Mutating a nanobody against ribosomal silencing factor RsfS

The starting design was a 123-residue nanobody (VHH) modelled on RsfS from Pseudomonadota. All structures and binding effects described here came from computation, and none was measured in an experiment.

Target sequence: MSFVSEAENPLVLPANLSPAEVLAAVVKALEDKKAVDVVTLDLAGRTPLADFMVIATGNSDRQVKALADAVEEATRDMGIKGMRPEGLTTCHWVLMDLGDVIVHLFLPEARQFYNLEKLWTAPASEAFEADQ

Starting nanobody: QVQLVESGGGLVQAGGSLRLSCAASGRLKLILVIGWFRQAPGKERESVAAIDWWVGNTHYADSVKGRFTISRDNSKNTVYLQMNSLKPEDTAVYYCAAGVPRPDSGPPLKVYWGQGTQVTVSS

A model of the two together, with the target as the first chain:
Amino acid sequence: MSFVSEAENPLVLPANLSPAEVLAAVVKALEDKKAVDVVTLDLAGRTPLADFMVIATGNSDRQVKALADAVEEATRDMGIKGMRPEGLTTCHWVLMDLGDVIVHLFLPEARQFYNLEKLWTAPASEAFEADQ
Amino acid sequence: QVQLVESGGGLVQAGGSLRLSCAASGRLKLILVIGWFRQAPGKERESVAAIDWWVGNTHYADSVKGRFTISRDNSKNTVYLQMNSLKPEDTAVYYCAAGVPRPDSGPPLKVYWGQGTQVTVSS
Repeated sequence: MSFVSEAENPLVLPANLSPAEVLAAVVKALEDKKAVDVVTLDLAGRTPLADFMVIATGNSDRQVKALADAVEEATRDMGIKGMRPEGLTTCHWVLMDLGDVIVHLFLPEARQFYNLEKLWTAPASEAFEADQ
Repeated sequence: QVQLVESGGGLVQAGGSLRLSCAASGRLKLILVIGWFRQAPGKERESVAAIDWWVGNTHYADSVKGRFTISRDNSKNTVYLQMNSLKPEDTAVYYCAAGVPRPDSGPPLKVYWGQGTQVTVSS
């Protein structure tokens, strides 16, 4: 059985770096840049996919960009390499996969719009048609 | 990026039960929500139940509340739909769907669909 990775530049984590240390650096970076409604979720024992999820809001696309840059800088300073943020073009929703820590950064409207409960109250075929 | 495979459909008498499974593979960290949809002949596809991929909050269509339960096996990347007290009007092709973000193009979510599994409930 083999593991297949999608990433062309795979994430590299230093061997001596714990998920809790990464989480602390991420939260500090977000707080230093005045992120709004920072939420951390402990996923240990719930999924093998990550240990922590961090969700935060920036009040403008510029603040979301600054939050993403701060997280990227803080984690690069810890020796994490190969992390590639998704969503920087618009900064409405930025996803940062740090291996054991997953970071979601939102504008307020995007955070409210992607309320997963509301996605399932719309007609499914209209809401979920694939964009090819 | 995400692949979904359904199983567990079949023929069952009214009042009976079935459990559907949806196995997810690929870029699992992108998934935000997995849900079940169904489509009966001549009708539009409709949502049945959904589960938040990370946190596990659930949502149900009114027509199935109290009879169907959606759940996730944390160890297998598999979502289940337990269908109890089945009625002939539950007869449909059931589809699993996964919603994945489109960070750079905005809403709506990109949706990956499974192949569908037939559920037939006889009188």

Residues are numbered sequentially along each chain, without an antibody numbering scheme. In CDR1, Lys29 formed a salt bridge with target Asp97. In CDR2, Trp54 lay against target Leu43, Thr47, Leu49, Met53 and Ile102. CDR3 ran across target Glu86, Trp93 and Tyr114, while framework Phe37 met target Ala124 and Phe128. Every mutation was made in the nanobody, and each variant was built on the running best and compared with it.

The first variant changed leucine 30 to phenylalanine in CDR1 and glycine 99 to leucine in CDR3, and was favored by the calculation. Leu30 had only grazed target Glu86 and Leu95, whereas the ring rested on Leu95 and Asp97. Leu99 supplied a side chain where there had been none, covering target Ala127 and Phe128. Either could have helped by burying more surface. This became the running best.

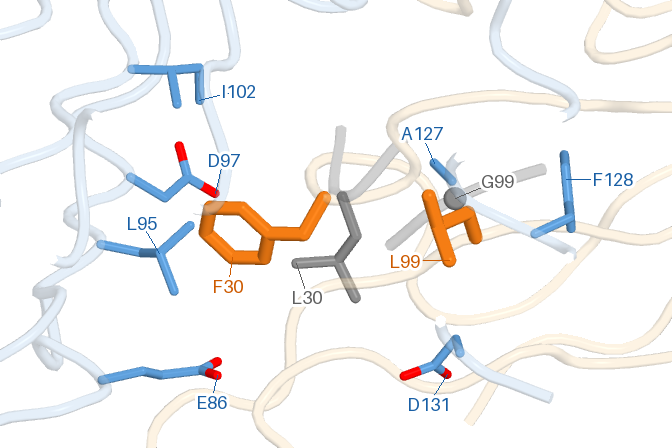
Leucine 30 to phenylalanine and glycine 99 to leucine, with old side chains gray, new ones orange and target residues, including Leu95, Asp97 and Phe128, blue. Each close-up shows one of several predicted models, with close polar atoms joined by dashes; the discussion ignores those that don't recur across predictions.

Leucine 28 to lysine in CDR1, with alanine 97 to isoleucine in CDR3, was predicted to impair binding. Position 28 still only brushed target Leu49, and position 97 still met target Phe128. Nanobody Asn57 left target Trp120, but the contacts offered no clear explanation. The pair was dropped.

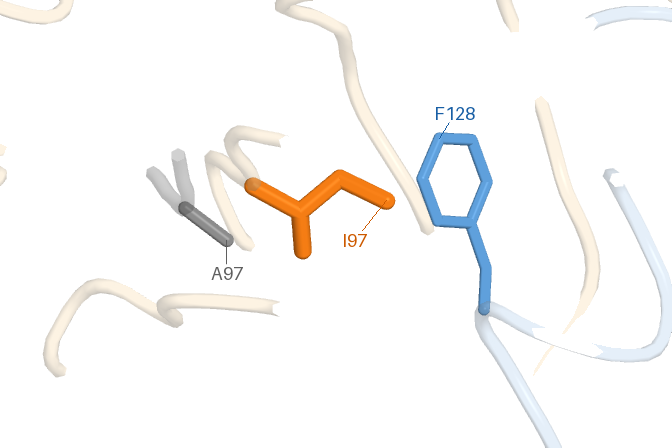
Alanine 97 to isoleucine beside target Phe128.

Next came lysine 29 to arginine, valine 33 to aspartate and aspartate 104 to serine, with a strongly negative predicted effect. Arg29 kept the salt bridge to target Asp97. Asp33 traded nonpolar contact with target Ala124 and Phe128 for a hydrogen bond to Trp120, and Ser104 lost the hydrogen bonds to target Gly87 and Thr89. The whole pose shifted. Placing a charge on a greasy surface may have been costly. None was kept.

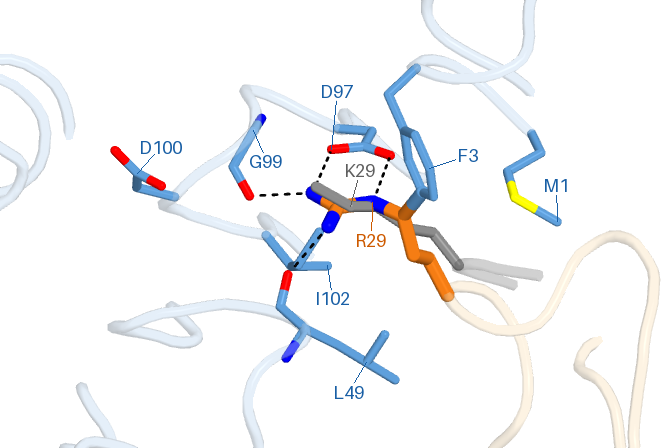
Lysine 29 to arginine near target Leu49, Asp97 and Gly99.

Phenylalanine 30 to arginine, alanine 50 to leucine and valine 111 to threonine were together predicted to improve binding. Arg30 retained contact with target Leu95 and added salt bridges to Glu86 and Asp97. In CDR2, Leu50 spread over target Pro123, Ala124, Ser125 and Phe128, where alanine had scarcely reached Ala124. In CDR3, Thr111 stayed on target Phe128 but left Asp131. Charge pairing and fuller packing were both plausible contributors, and all three mutations entered the running best.

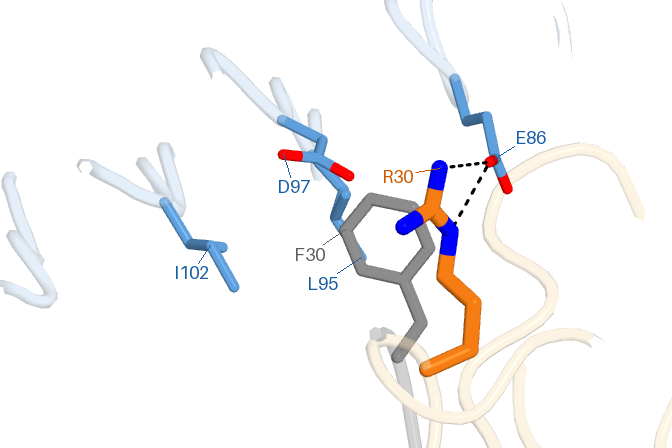
Phenylalanine 30 to arginine among target Glu86, Leu95 and Asp97.

Threonine 111 to methionine, alone, was strongly disfavored by the calculation. Both residues touched target Phe128, but nanobody Val33 and Leu50 lost target Pro123, and Phe37 lost target Ser125. The longer side chain may have nudged this segment of the target out of place. Threonine stayed.

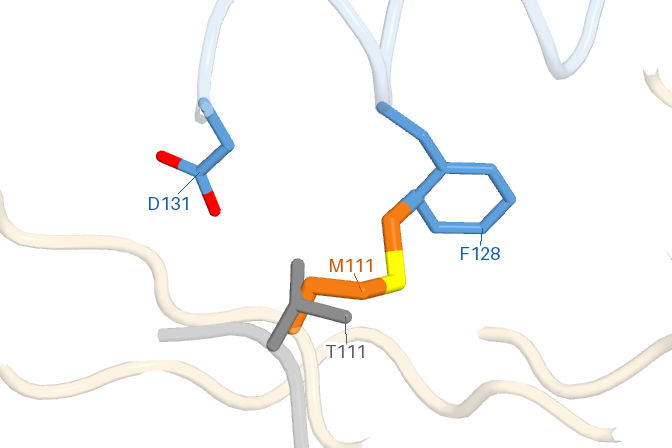
Threonine 111 to methionine near target Phe128 and Asp131.

The predicted effect of lysine 29 to asparagine with leucine 50 to asparagine was negative. Lysine's salt bridge to target Asp97 and its hydrogen bonds to the Leu49 and Gly99 backbones gave way to a hydrogen bond with Asp97. Asn50 held only target Ala124. A short neutral amide seemed a poor substitute for either a long cation or a hydrophobic side chain, and the variant was set aside.

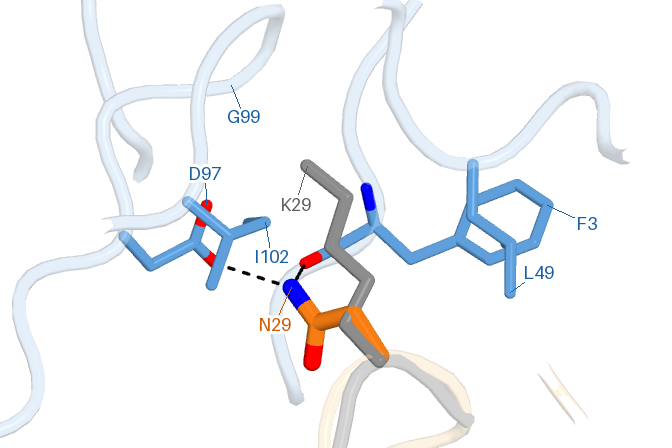
Lysine 29 to asparagine near target Leu49, Asp97 and Gly99.

Proline 101 to alanine in CDR3 was predicted to improve binding. Either residue lay against target Trp93, so the visible changes were nearby. Nanobody Pro103 gained target Leu95, while Asp104 gave up a hydrogen bond to target Thr89 and approached the like-charged Glu86. Removing proline's backbone constraint perhaps let the loop settle better, although these mixed changes did not establish why. Ala101 joined the running best.

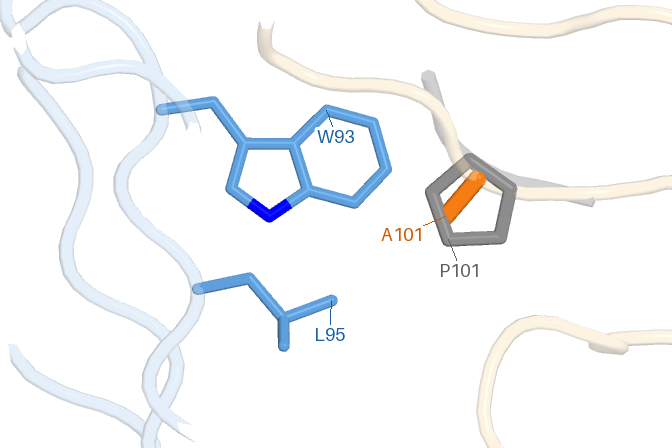
Proline 101 to alanine beside target Trp93 and Leu95.

The calculation strongly disfavored leucine 28 to phenylalanine combined with arginine 30 to leucine and leucine 50 to valine. Phe28 remained at the fringe of target Leu49. Leu30 kept target Leu95 but could not pair with Glu86 or Asp97, and the shorter Val50 missed target Pro123. Lost charge and lost reach were both likely costs. The running best was unchanged.

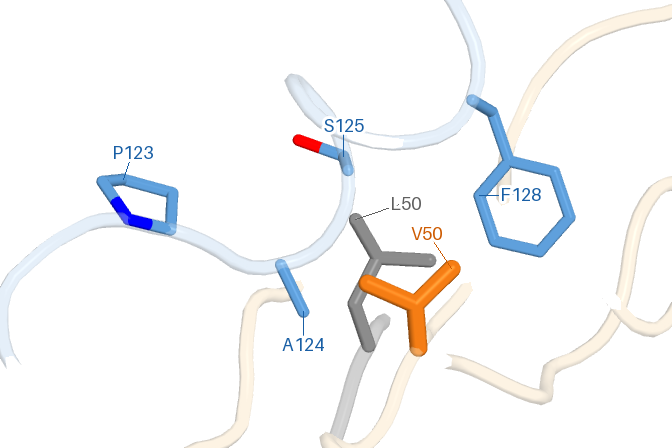
Leucine 50 to valine against target Pro123, Ala124, Ser125 and Phe128.

Leucine 32 to phenylalanine, asparagine 57 to tyrosine and aspartate 104 to tyrosine were predicted to impair binding severely. Phe32 added target Trp93 and His104 to its contacts with Leu116 and Leu119. However, Tyr57 lost the hydrogen bond to the target Trp120 backbone, Tyr104 lost that to the target Gly87 backbone, and nanobody Arg30 parted from target Asp97. The added bulk apparently did not repay these polar losses, and the set was discarded.

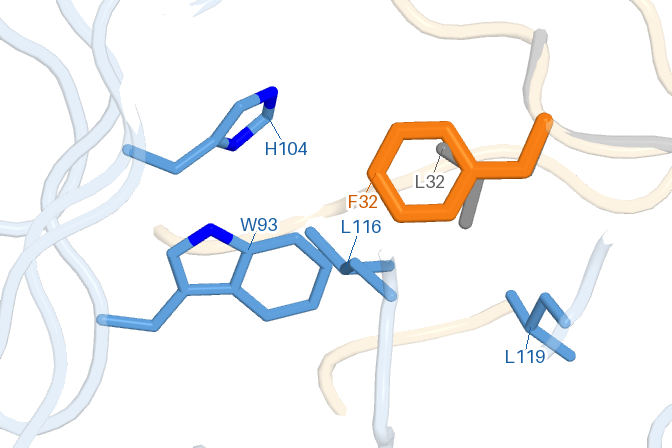
Leucine 32 to phenylalanine among target Trp93, His104, Leu116 and Leu119.

Lysine 29 to arginine, now on its own, left predicted binding about the same. Arginine preserved the salt bridge to target Asp97 and the backbone hydrogen bonds, while exchanging packing on Leu49, Asp97 and Ile102 for contact with target Glu8. Either long cation seemed to serve, which pointed to the accompanying mutations as the cause of the earlier large loss. Lysine was retained.

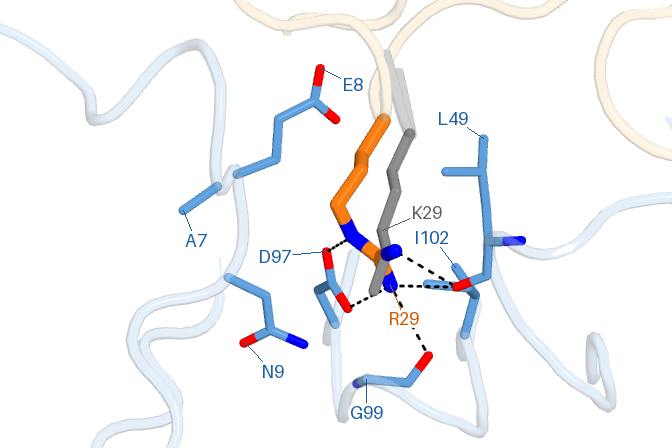
Lysine 29 to arginine near target Glu8, Leu49, Asp97 and Gly99.

For aspartate 104 to asparagine, the predicted effect was essentially neutral. The amide kept the contact with target Glu86 and the hydrogen bond to the Gly87 backbone while removing the like-charge pairing. That repulsion was probably a minor cost, and aspartate remained.

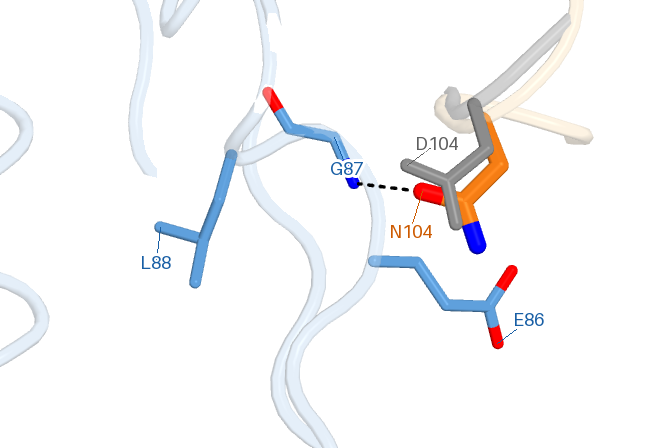
Aspartate 104 to asparagine beside target Glu86 and Gly87.

Threonine 58 to isoleucine, proline 103 to isoleucine and proline 108 to isoleucine were collectively neither favored nor disfavored. Position 58 stayed marginal, and Ile103 matched proline's contacts with target Glu86, Trp93 and Leu95. Ile108 withdrew from target Trp93 and Tyr114, but nanobody Pro107 engaged both, possibly compensating. These were not carried forward.

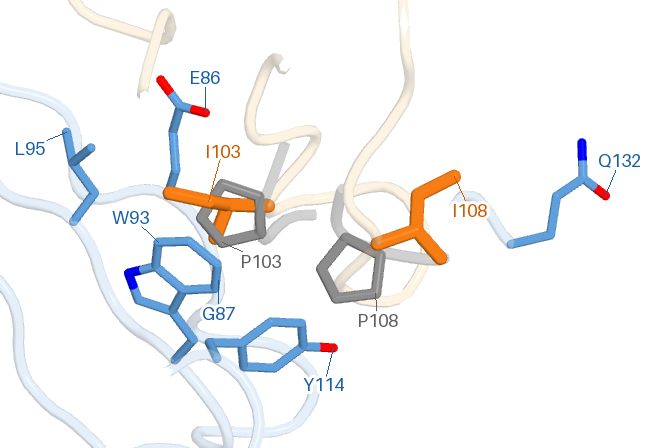
Proline 103 to isoleucine and proline 108 to isoleucine near target Glu86, Trp93, Leu95 and Tyr114.

Leucine 32 to tyrosine with leucine 50 to phenylalanine had a strongly negative predicted effect. Tyr32 gained target Trp93, but Phe50 lost target Pro123, and nanobody Val33, Phe37 and Asn57 also shed contacts along that segment. One or both rings may have been too bulky. Both leucines stayed.

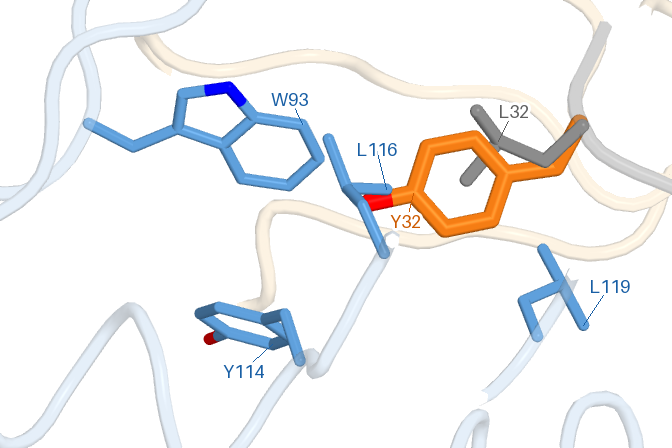
Leucine 32 to tyrosine among target Trp93, Tyr114, Leu116 and Leu119.

Lysine 29 to tyrosine was predicted to impair binding greatly. The ring lay on target Glu86, Leu95 and Asp97 and hydrogen-bonded to Glu86, giving up lysine's salt bridge and backbone hydrogen bonds. Nanobody Arg30 also lost target Leu95 and Asp97, suggesting that tyrosine intruded on its neighbor's site. It was not adopted.

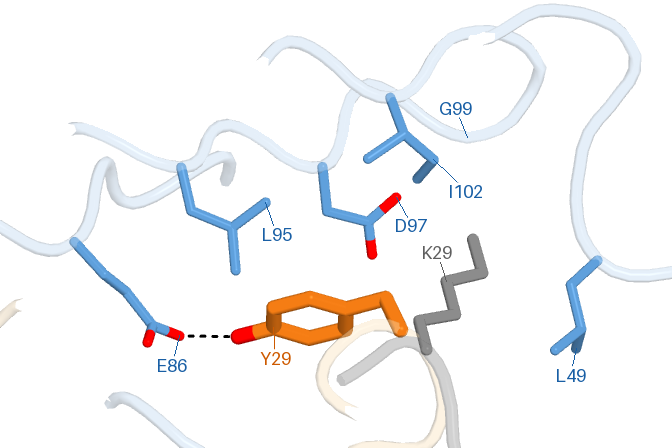
Lysine 29 to tyrosine near target Glu86, Leu95 and Asp97.

Reverting leucine 50 to alanine and alanine 101 to proline was heavily disfavored. Ala50 left the target patch from Pro123 to Phe128 with little cover. Pro101 still met target Trp93, but nanobody Pro103 lost target Leu95. Proline had already fared worse in isolation, and the emptied patch probably added to the cost. Neither reversion was kept.

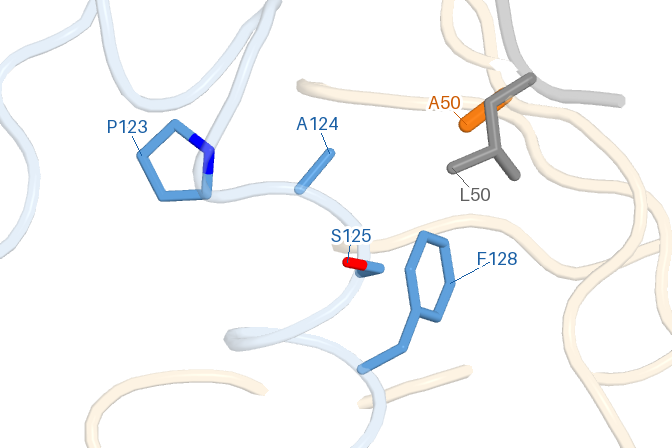
Leucine 50 to alanine facing target Pro123, Ala124, Ser125 and Phe128.

With arginine 30 to asparagine and tryptophan 54 to leucine, the predicted effect was strongly negative. Asn30 hydrogen-bonded to target Glu86 in place of arginine's salt bridges. Leu54 kept target Thr47, Leu49 and Met53 but fell short of Leu43 and Ile102. Weaker charge pairing and an underfilled hydrophobic site could each have mattered. The running best stood.

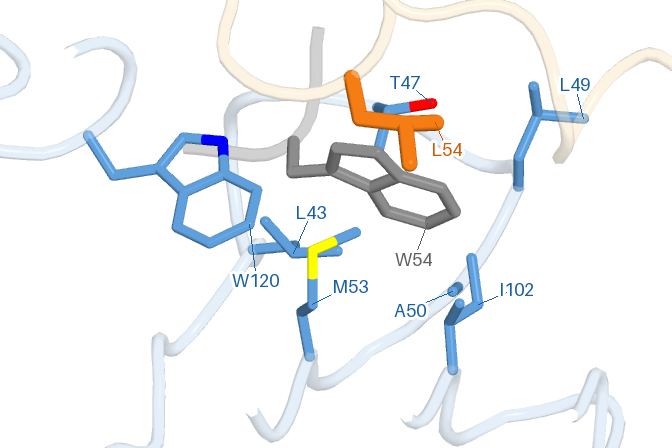
Tryptophan 54 to leucine among target Leu43, Thr47, Leu49, Met53 and Ile102.

Isoleucine 51 to histidine and aspartate 52 to tyrosine, both in CDR2, were disfavored by the calculation. His51 lost isoleucine's faint contact with target Pro123. Tyr52 extended from target Trp120 to Leu119 and Ala124, but nanobody Val33 and Leu50 came off Pro123, so the ring may have displaced existing packing. This pair was also dropped.

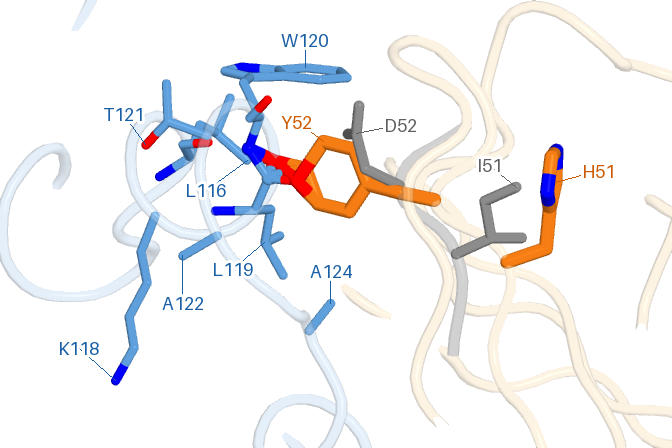
Isoleucine 51 to histidine and aspartate 52 to tyrosine near target Leu119, Trp120 and Ala124.

The overall best was the variant that introduced Ala101. It also differed from the start by Arg30, Leu50, Leu99 and Thr111, and was predicted to bind far better, with a confidently modelled interface.

Final nanobody: QVQLVESGGGLVQAGGSLRLSCAASGRLKRILVIGWFRQAPGKERESVALIDWWVGNTHYADSVKGRFTISRDNSKNTVYLQMNSLKPEDTAVYYCAALVARPDSGPPLKTYWGQGTQVTVSS

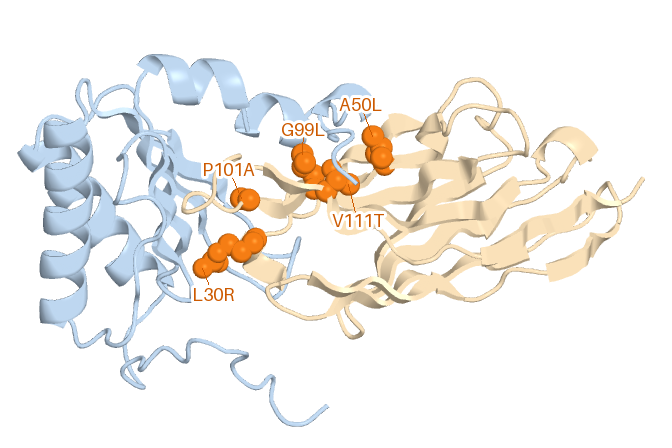
The whole final complex, with the target pale blue, the nanobody pale orange and side chains that differ from the start as orange spheres.

Against this target, the predictions favored long, positively charged side chains facing target Glu86 and Asp97: lysine or arginine at nanobody position 29, and arginine at 30. They favored close nonpolar coverage of the target from Pro123 to Phe128, supplied by Val33, Phe37, Leu50 and Leu99, with a compact residue such as threonine at 111. Trp54 filled the hydrophobic site around target Leu43, Met53 and Ile102, and Leu32 covered target Leu116 and Leu119. Alanine was preferred to proline at 101 beside target Trp93, while 104 accepted aspartate or asparagine.

The clearest things to avoid were tyrosine at 29 and methionine at 111, each tested alone. Evidence from combined mutations, and so less certain, also argued against losing the charge at 30, adding a charge at 33, shrinking 50 or 54, and placing aromatic rings at 32, 50 or 52.